The surface this nanobody covers on its target, a DUF1488 domain-containing protein from Gammaproteobacteria, is built mostly from helices, together with a short strand at the end of the chain. It offers nonpolar side chains to pack against, polar and charged groups among them, and exposed backbone available for hydrogen bonding. All structures and binding effects described here are predictions, and none of the binders has been made or tested.

Target sequence: MNQAILFNDDLHFNKQHDAWSFTGQVSGQKITIYFHSMQLKQLAEIDNYTKYDLEEITELWLEKNEPEDNEIHIEMR

Starting nanobody: EVQLVESGGGLVQPGGSLRLSCAASGFSFNFYRMSWVRQAPGKGLEWVADIDGLGGTTYYVDSVKGRFTISRDNAKKSLYLQMNSLRAEDTAVYYCARELLVEGIPDDHDHRGQGTLVTVSS

Backbone model:
């Protein structure tokens, strides 16, 4: 219910992980989120609607999962 | 708010054609994989076809291959299903669905529209 994450406004493409990435705070810990999606990688730009969708997906992920080593890897198929 | 609105269903004779449309709003359309699912009278849901966010990869259930074509127009935020050589067994309510297929997130977070009825009868 209360998946308290505070997102930073730092969405960018991370070349090393070949994924769009942003950060947030969970219980005082900085967490890095990586989105692994062929659909997302092929977008010409990331708009605010997509950014909010990624934040919502991260919140849904946190309902059932926990970060590992302060990282979240979300695999979208 | 996510909205998916199907249209284009109707009554058609066997061997005929229909083109279904789905208008999407309230989300980043080209980010998501989209699908058509159908429900025949008294039956469960059957996945018919799906298409990736940019339209490069498509999948079809075997019973419709060669007859149905899924496509999308990301500029118009629209999904389509061209149905040719229709058969009586294609009779169903057809739903447009946004797919949220993420490891670790239950599938019950998917969104579907209200459906459009396709009836194939003599």

Residues are numbered sequentially along each chain, without an antibody numbering scheme. At the start, the binder's CDR1 loop lies against target residues including L40, T50, D53 and I57, and CDR2 reaches target Q42. CDR3 runs along target E75 to R77 and also covers L60, W61 and K64. Each candidate is made from the current lead, initially this starting design, and compared with it.

## Candidate 1: F27L+L100N

Binder F27, in CDR1, only grazes target D53, while L100, in CDR3, rests on target I57. The double substitution ranks lower and is dropped. No reliable binding arrangement emerges, so there are no new contacts to inspect. Placing a polar amide against isoleucine plausibly costs nonpolar packing, but the two substitutions cannot be judged separately.

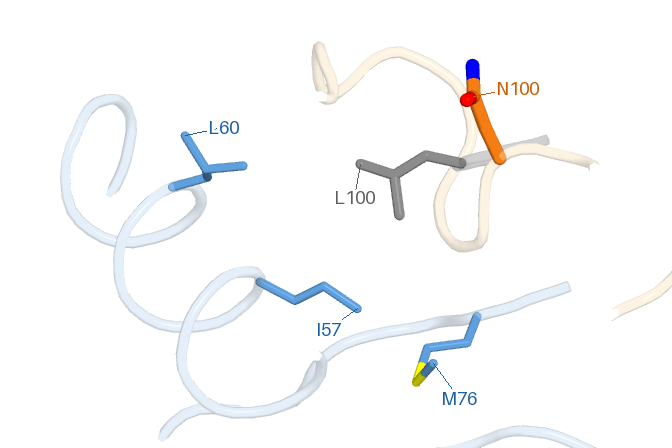
L100N near target I57, L60 and M76, with the old side chain gray, the new one orange and target residues blue. Here and below, any dashes link polar atoms that lie close in one sampled model; the text counts only contacts that most of the models share.

## Candidate 2: E103H

In CDR3, binder E103 packs against target E75, and their backbones share a hydrogen bond. Histidine here is predicted to destabilize the complex, so the starting design stays. The variant cannot be placed on the target with confidence. Histidine can make the same backbone bond, so the original contacts do not explain the loss.

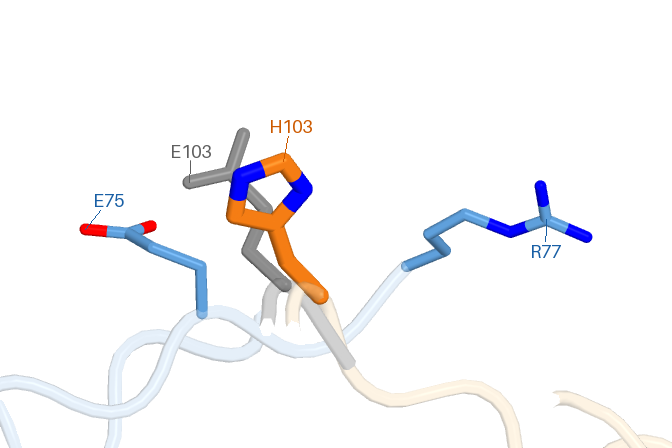
E103H beside target E75 and R77.

## Candidate 3: L101D

Binder L101, also in CDR3, pairs its backbone with that of target R77. With aspartate, the design ranks about the same, and the substitution is not kept. D101 preserves the backbone bond, packs against R77 and forms a salt bridge with it. The cost of removing water from the charges may offset their attraction.

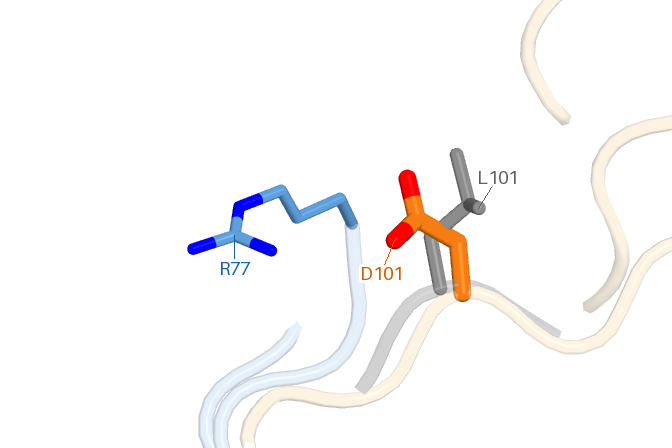
L101D next to target R77.

## Candidate 4: L101E

Glutamate, one carbon longer than aspartate, now replaces the leucine whose backbone bonds to target R77. The ranking is essentially unchanged, and leucine stays. E101 likewise keeps the backbone bond and adds a salt bridge to R77. Together, the two acidic variants suggest that backbone pairing matters more here than charge pairing.

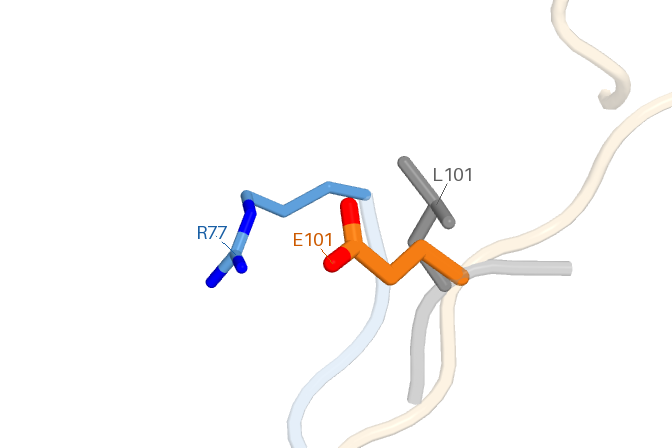
L101E next to target R77.

## Candidate 5: F27R+F31H

Both substitutions fall in CDR1, where F27 skims target D53 and F31 sits against target L40, L54, I57 and M76. The pair ranks lower than the current lead and is discarded. Its position on the target is uncertain. A polar histidine probably suits that hydrophobic patch poorly, although the new arginine could also be responsible.

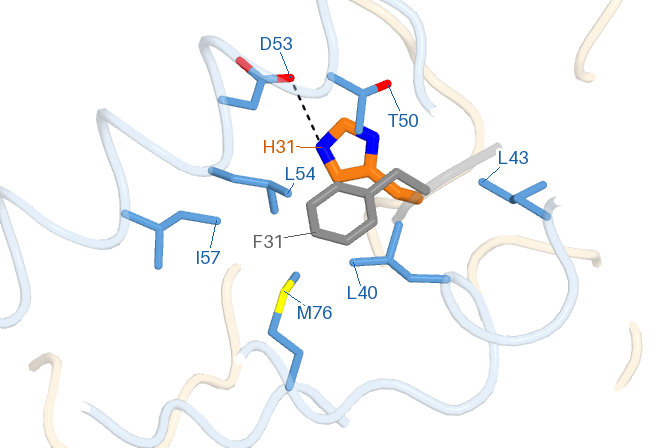
F31H among target residues including L40, L54, I57 and M76.

## Candidate 6: F31I

This time binder F31 changes alone, exchanging the ring that touches target L40, L54, I57 and M76 for a branched aliphatic side chain. The substitution is predicted to stabilize the complex, and this design becomes the current lead.

I31 touches target L40, T50 and M76. Elsewhere, binder Y32 gains packing against target I57 and M76, and binder V102 reaches target I74, while the backbone bond from binder E103 to target E75 and the contact from binder H109 to target L60 disappear. A smaller residue that remains hydrophobic may let its neighbours settle closer.

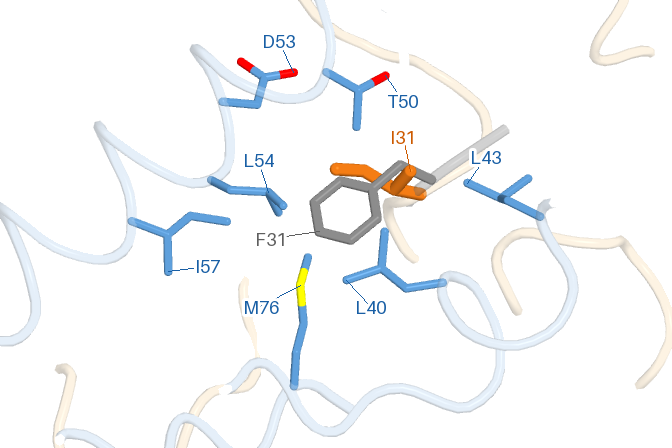
F31I with surrounding target residues, including L40, T50 and M76.

## Candidate 7: N30S

Binder N30, in CDR1, makes only glancing contact with target Q39 and L43. Serine leaves the ranking about level and is not adopted. S30 just brushes Q39, suggesting that neither small polar side chain contributes much.

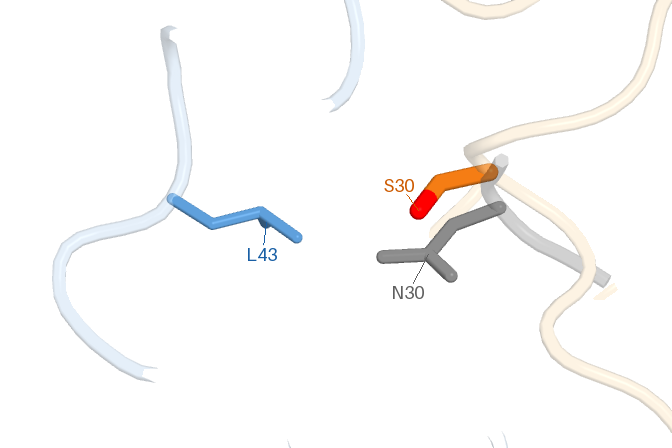
N30S near target L43.

## Candidate 8: S28G

Binder S28, in CDR1, packs against target T50 and hydrogen bonds to it, while its backbone bonds to target D53. Removing the side chain makes no appreciable difference to the ranking, so serine stays.

G28 keeps the bond to D53. Binder E103 regains its backbone bond with target E75, but binder Y32 and V102 lose target I57 and I74, respectively. The serine's contacts with T50 appear dispensable, or else the other shifts compensate.

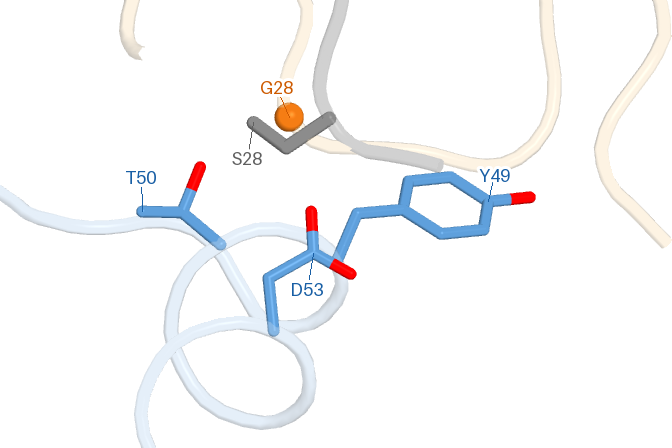
S28G beside target Y49, T50 and D53.

## Candidate 9: N30I

A hydrophobic side chain replaces binder N30, at the fringe of target Q39 and L43. This candidate ranks alongside the current lead without displacing it. I30 packs against L43, but binder I31 loses target T50 and binder Y32 loses target M76. The local gain seems to be paid for by the neighbours.

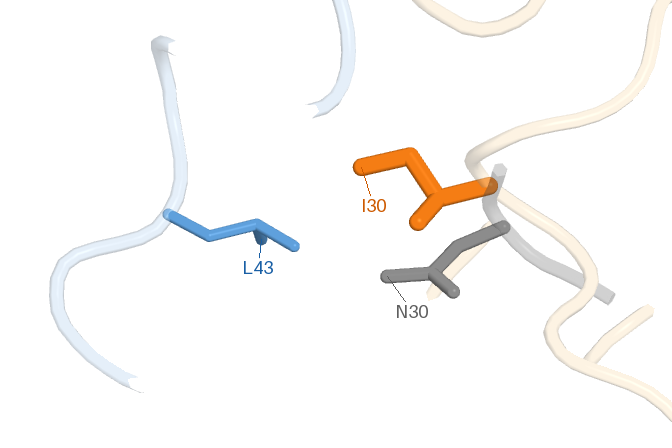
N30I near target L43.

## Candidate 10: G53R

Binder G53, in CDR2, has no side chain and scarcely meets target Q39. Arginine is predicted to destabilize the complex severely and is rejected. No dependable model of the bound state results. There may be too little room for arginine, or the loop may need a backbone shape that glycine adopts easily.

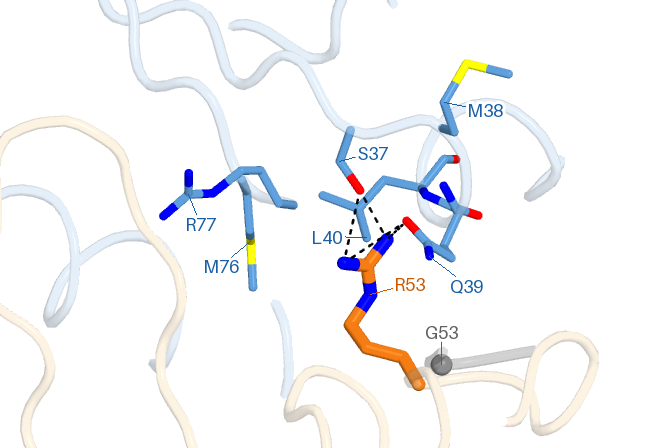
G53R with target S37 to L40, M76 and R77.

## Candidate 11: F27M+S28Y

In the current lead, the backbone of binder F27 bonds to target Y49, and S28 bonds to target T50 and D53. The combination ranks far lower, and neither substitution is retained.

M27 loses the Y49 bond and only grazes D53. Y28 packs against target L43 and T50 and keeps the backbone bond to D53, but lacks the hydrogen bond to T50. Binder I31 also loses T50, while binder H109 regains target L60. CDR1 probably sits less well, through the tyrosine's bulk, the loss of F27, or both.

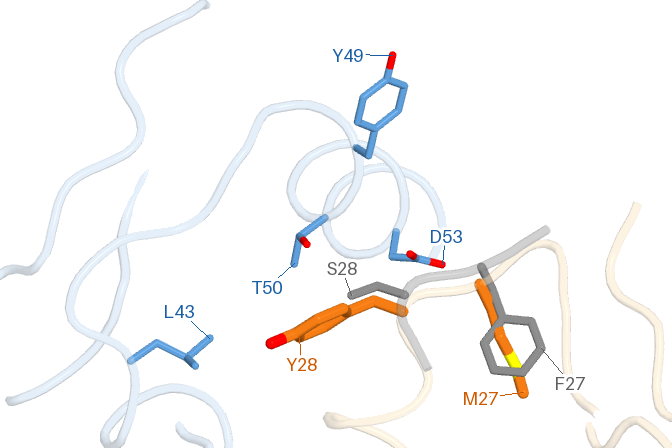
F27M+S28Y against target L43, Y49, T50 and D53.

## Candidate 12: R33T

Binder R33, in CDR1, makes marginal contact with another arginine, target R77. The threonine variant ranks higher and takes over as the current lead.

T33 hydrogen bonds to the backbone of R77. Binder L101 now packs against R77 too, and binder E103 recovers its backbone bond with target E75. Removing a long, positive side chain likely relieves repulsion or crowding and lets CDR3 lie closer along the target's strand.

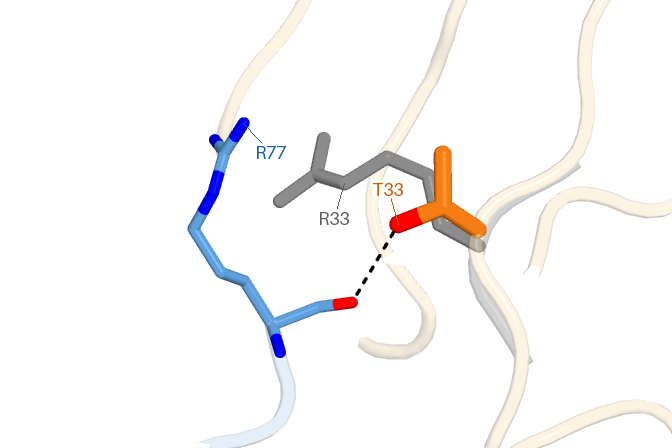
R33T beside target R77.

## Candidate 13: S28N+P106Y

Binder S28 engages target T50 through its side chain and D53 through its backbone, while P106, in CDR3, leans on target K64. Together these substitutions are predicted to destabilize the complex greatly, so the current lead stands.

N28 keeps only a hydrogen bond to T50, Y106 finds no lasting partner, and binder Y32 stops packing against D53. Losing proline may loosen CDR3, and asparagine may displace CDR1, but their shares of the effect are unknown.

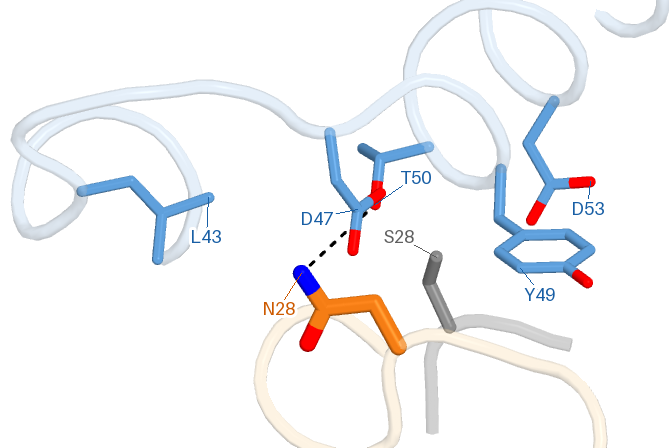
S28N near target residues including Y49, T50 and D53.

## Candidate 14: I31F

This substitution restores the starting phenylalanine at binder position 31, where the current lead's isoleucine packs against target T50. It ranks far lower, and isoleucine is kept.

F31 reaches target L40, L54 and M76, yet binder S28 loses its backbone bond to target D53, and the binder's own L54 leaves target Q39. The ring appears to fit its patch at the expense of the surrounding loops, consistent with candidate 6.

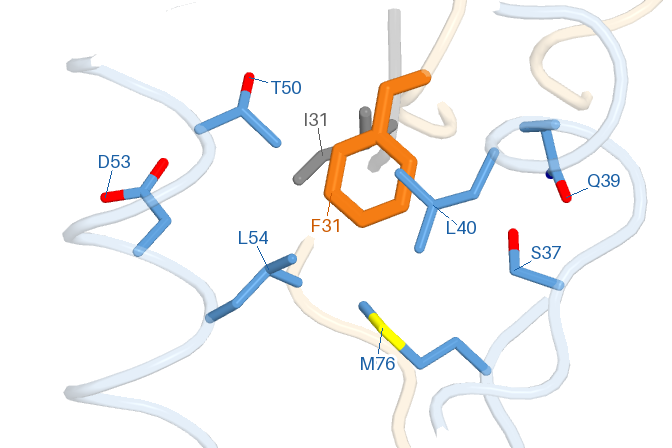
I31F among target residues including L40, T50, L54 and M76.

## Candidate 15: Y32Q

Binder Y32, in CDR1, hydrogen bonds to target D53 and packs against D53 and M76. A large destabilization is predicted for glutamine, which is not carried forward.

Q32 hardly reaches M76. Binder S28 gains a hydrogen bond to D53, and binder V102 trades target I74 for I57. The likely problem is that a flexible amide cannot replace the ring's broad packing surface.

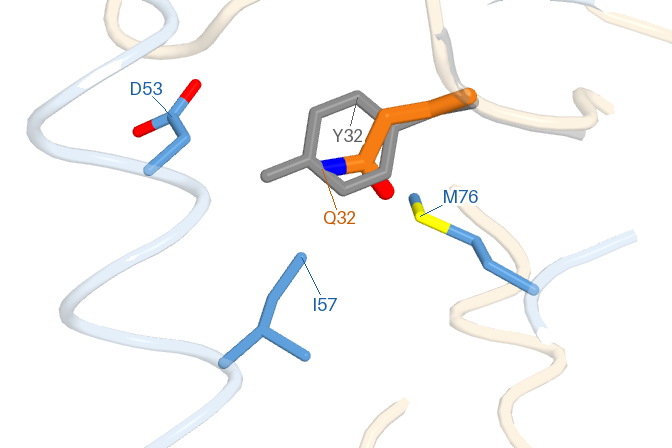
Y32Q facing target D53, I57 and M76.

## Candidate 16: S28G+Y32F

Two binder hydroxyls are removed: that of S28, which bonds to target T50, and that of Y32, a residue that bonds to target D53 and packs against D53 and M76. The pair is predicted to stabilize the complex and becomes the current lead.

G28 retains the backbone bond to D53, and F32 packs against target D53, I57 and M76, although binder V102 loses target I74. Set beside Y32Q, this suggests that the ring matters more than its hydroxyl. S28G was neutral in an earlier lead, which points toward Y32F, but Y32F is never tried alone and the two may cooperate.

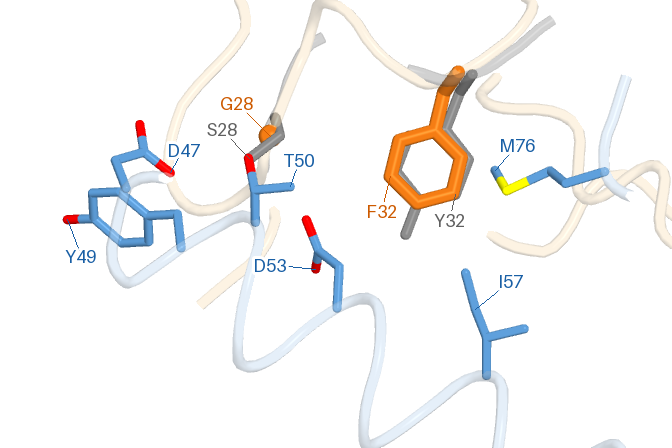
S28G+Y32F with target residues including T50, D53, I57 and M76.

## Candidate 17: E103K

Lysine reverses the charge of binder E103, which packs against target E75 and pairs with its backbone. The ranking hardly moves, and glutamate remains. K103 makes the same contacts, so charge seems unimportant here. The lower rank of E103H is therefore unlikely to reflect simply the loss of an acid.

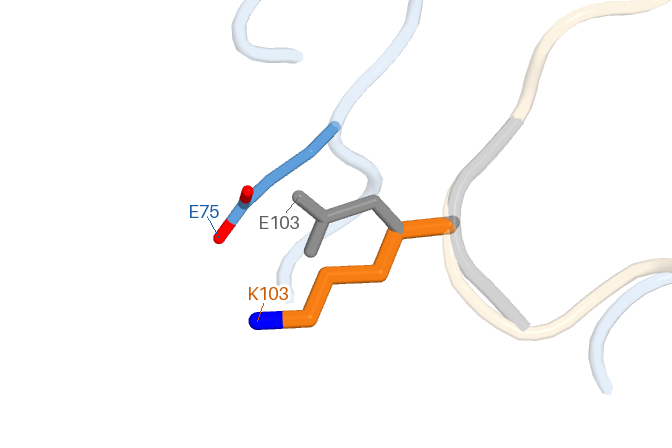
E103K beside target E75.

## The resulting design

The best design overall is candidate 16, which carries S28G+F31I+Y32F+R33T. It ranks far higher than the starting nanobody, and its interface is predicted with confidence.

Final sequence: EVQLVESGGGLVQPGGSLRLSCAASGFGFNIFTMSWVRQAPGKGLEWVADIDGLGGTTYYVDSVKGRFTISRDNAKKSLYLQMNSLRAEDTAVYYCARELLVEGIPDDHDHRGQGTLVTVSS

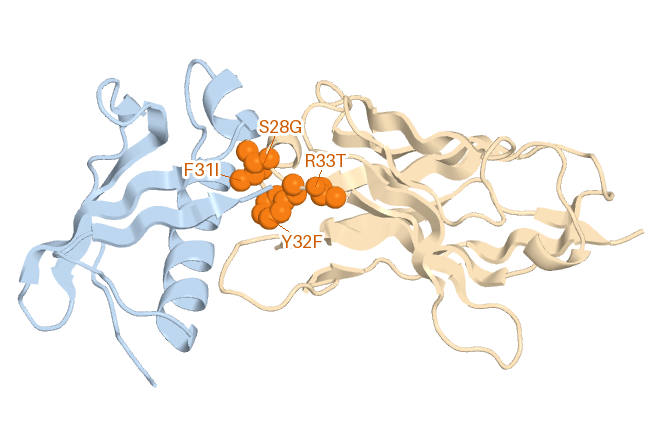
The whole final complex, with the target pale blue, the binder pale orange and side chains that differ from the start as orange spheres.

## What this target wants from a binder

In CDR1, the predictions favor well-fitted hydrophobic side chains: a compact isoleucine at binder position 31 against target L40, T50 and M76, and an aromatic ring at 32 against target D53, I57 and M76. They also favor a small residue at 28, whose backbone bonds to target D53, and threonine over arginine at 33, although its bond to target R77 is not among the final model's contacts.

In CDR2, binder L54 covers target Q39 and Q42. In CDR3, binder positions 101 and 103 pair through their backbones with target R77 and E75, and complementary charges there bring no predicted gain. The backbone of binder G104 bonds to target N65. Nonpolar packing completes the modelled interface, with binder L100 on target I57, V102 on M76, and I105 on L60 and W61, though none of these three is varied alone.

The predictions disfavor phenylalanine at binder position 31, glutamine at 32, arginine at 53 and histidine at 103. Replacing F27, L100 or P106, or enlarging residue 28, also looks risky, but that evidence comes only from paired substitutions. Overall, they favor side chains that fit while leaving their neighbours well seated on the target.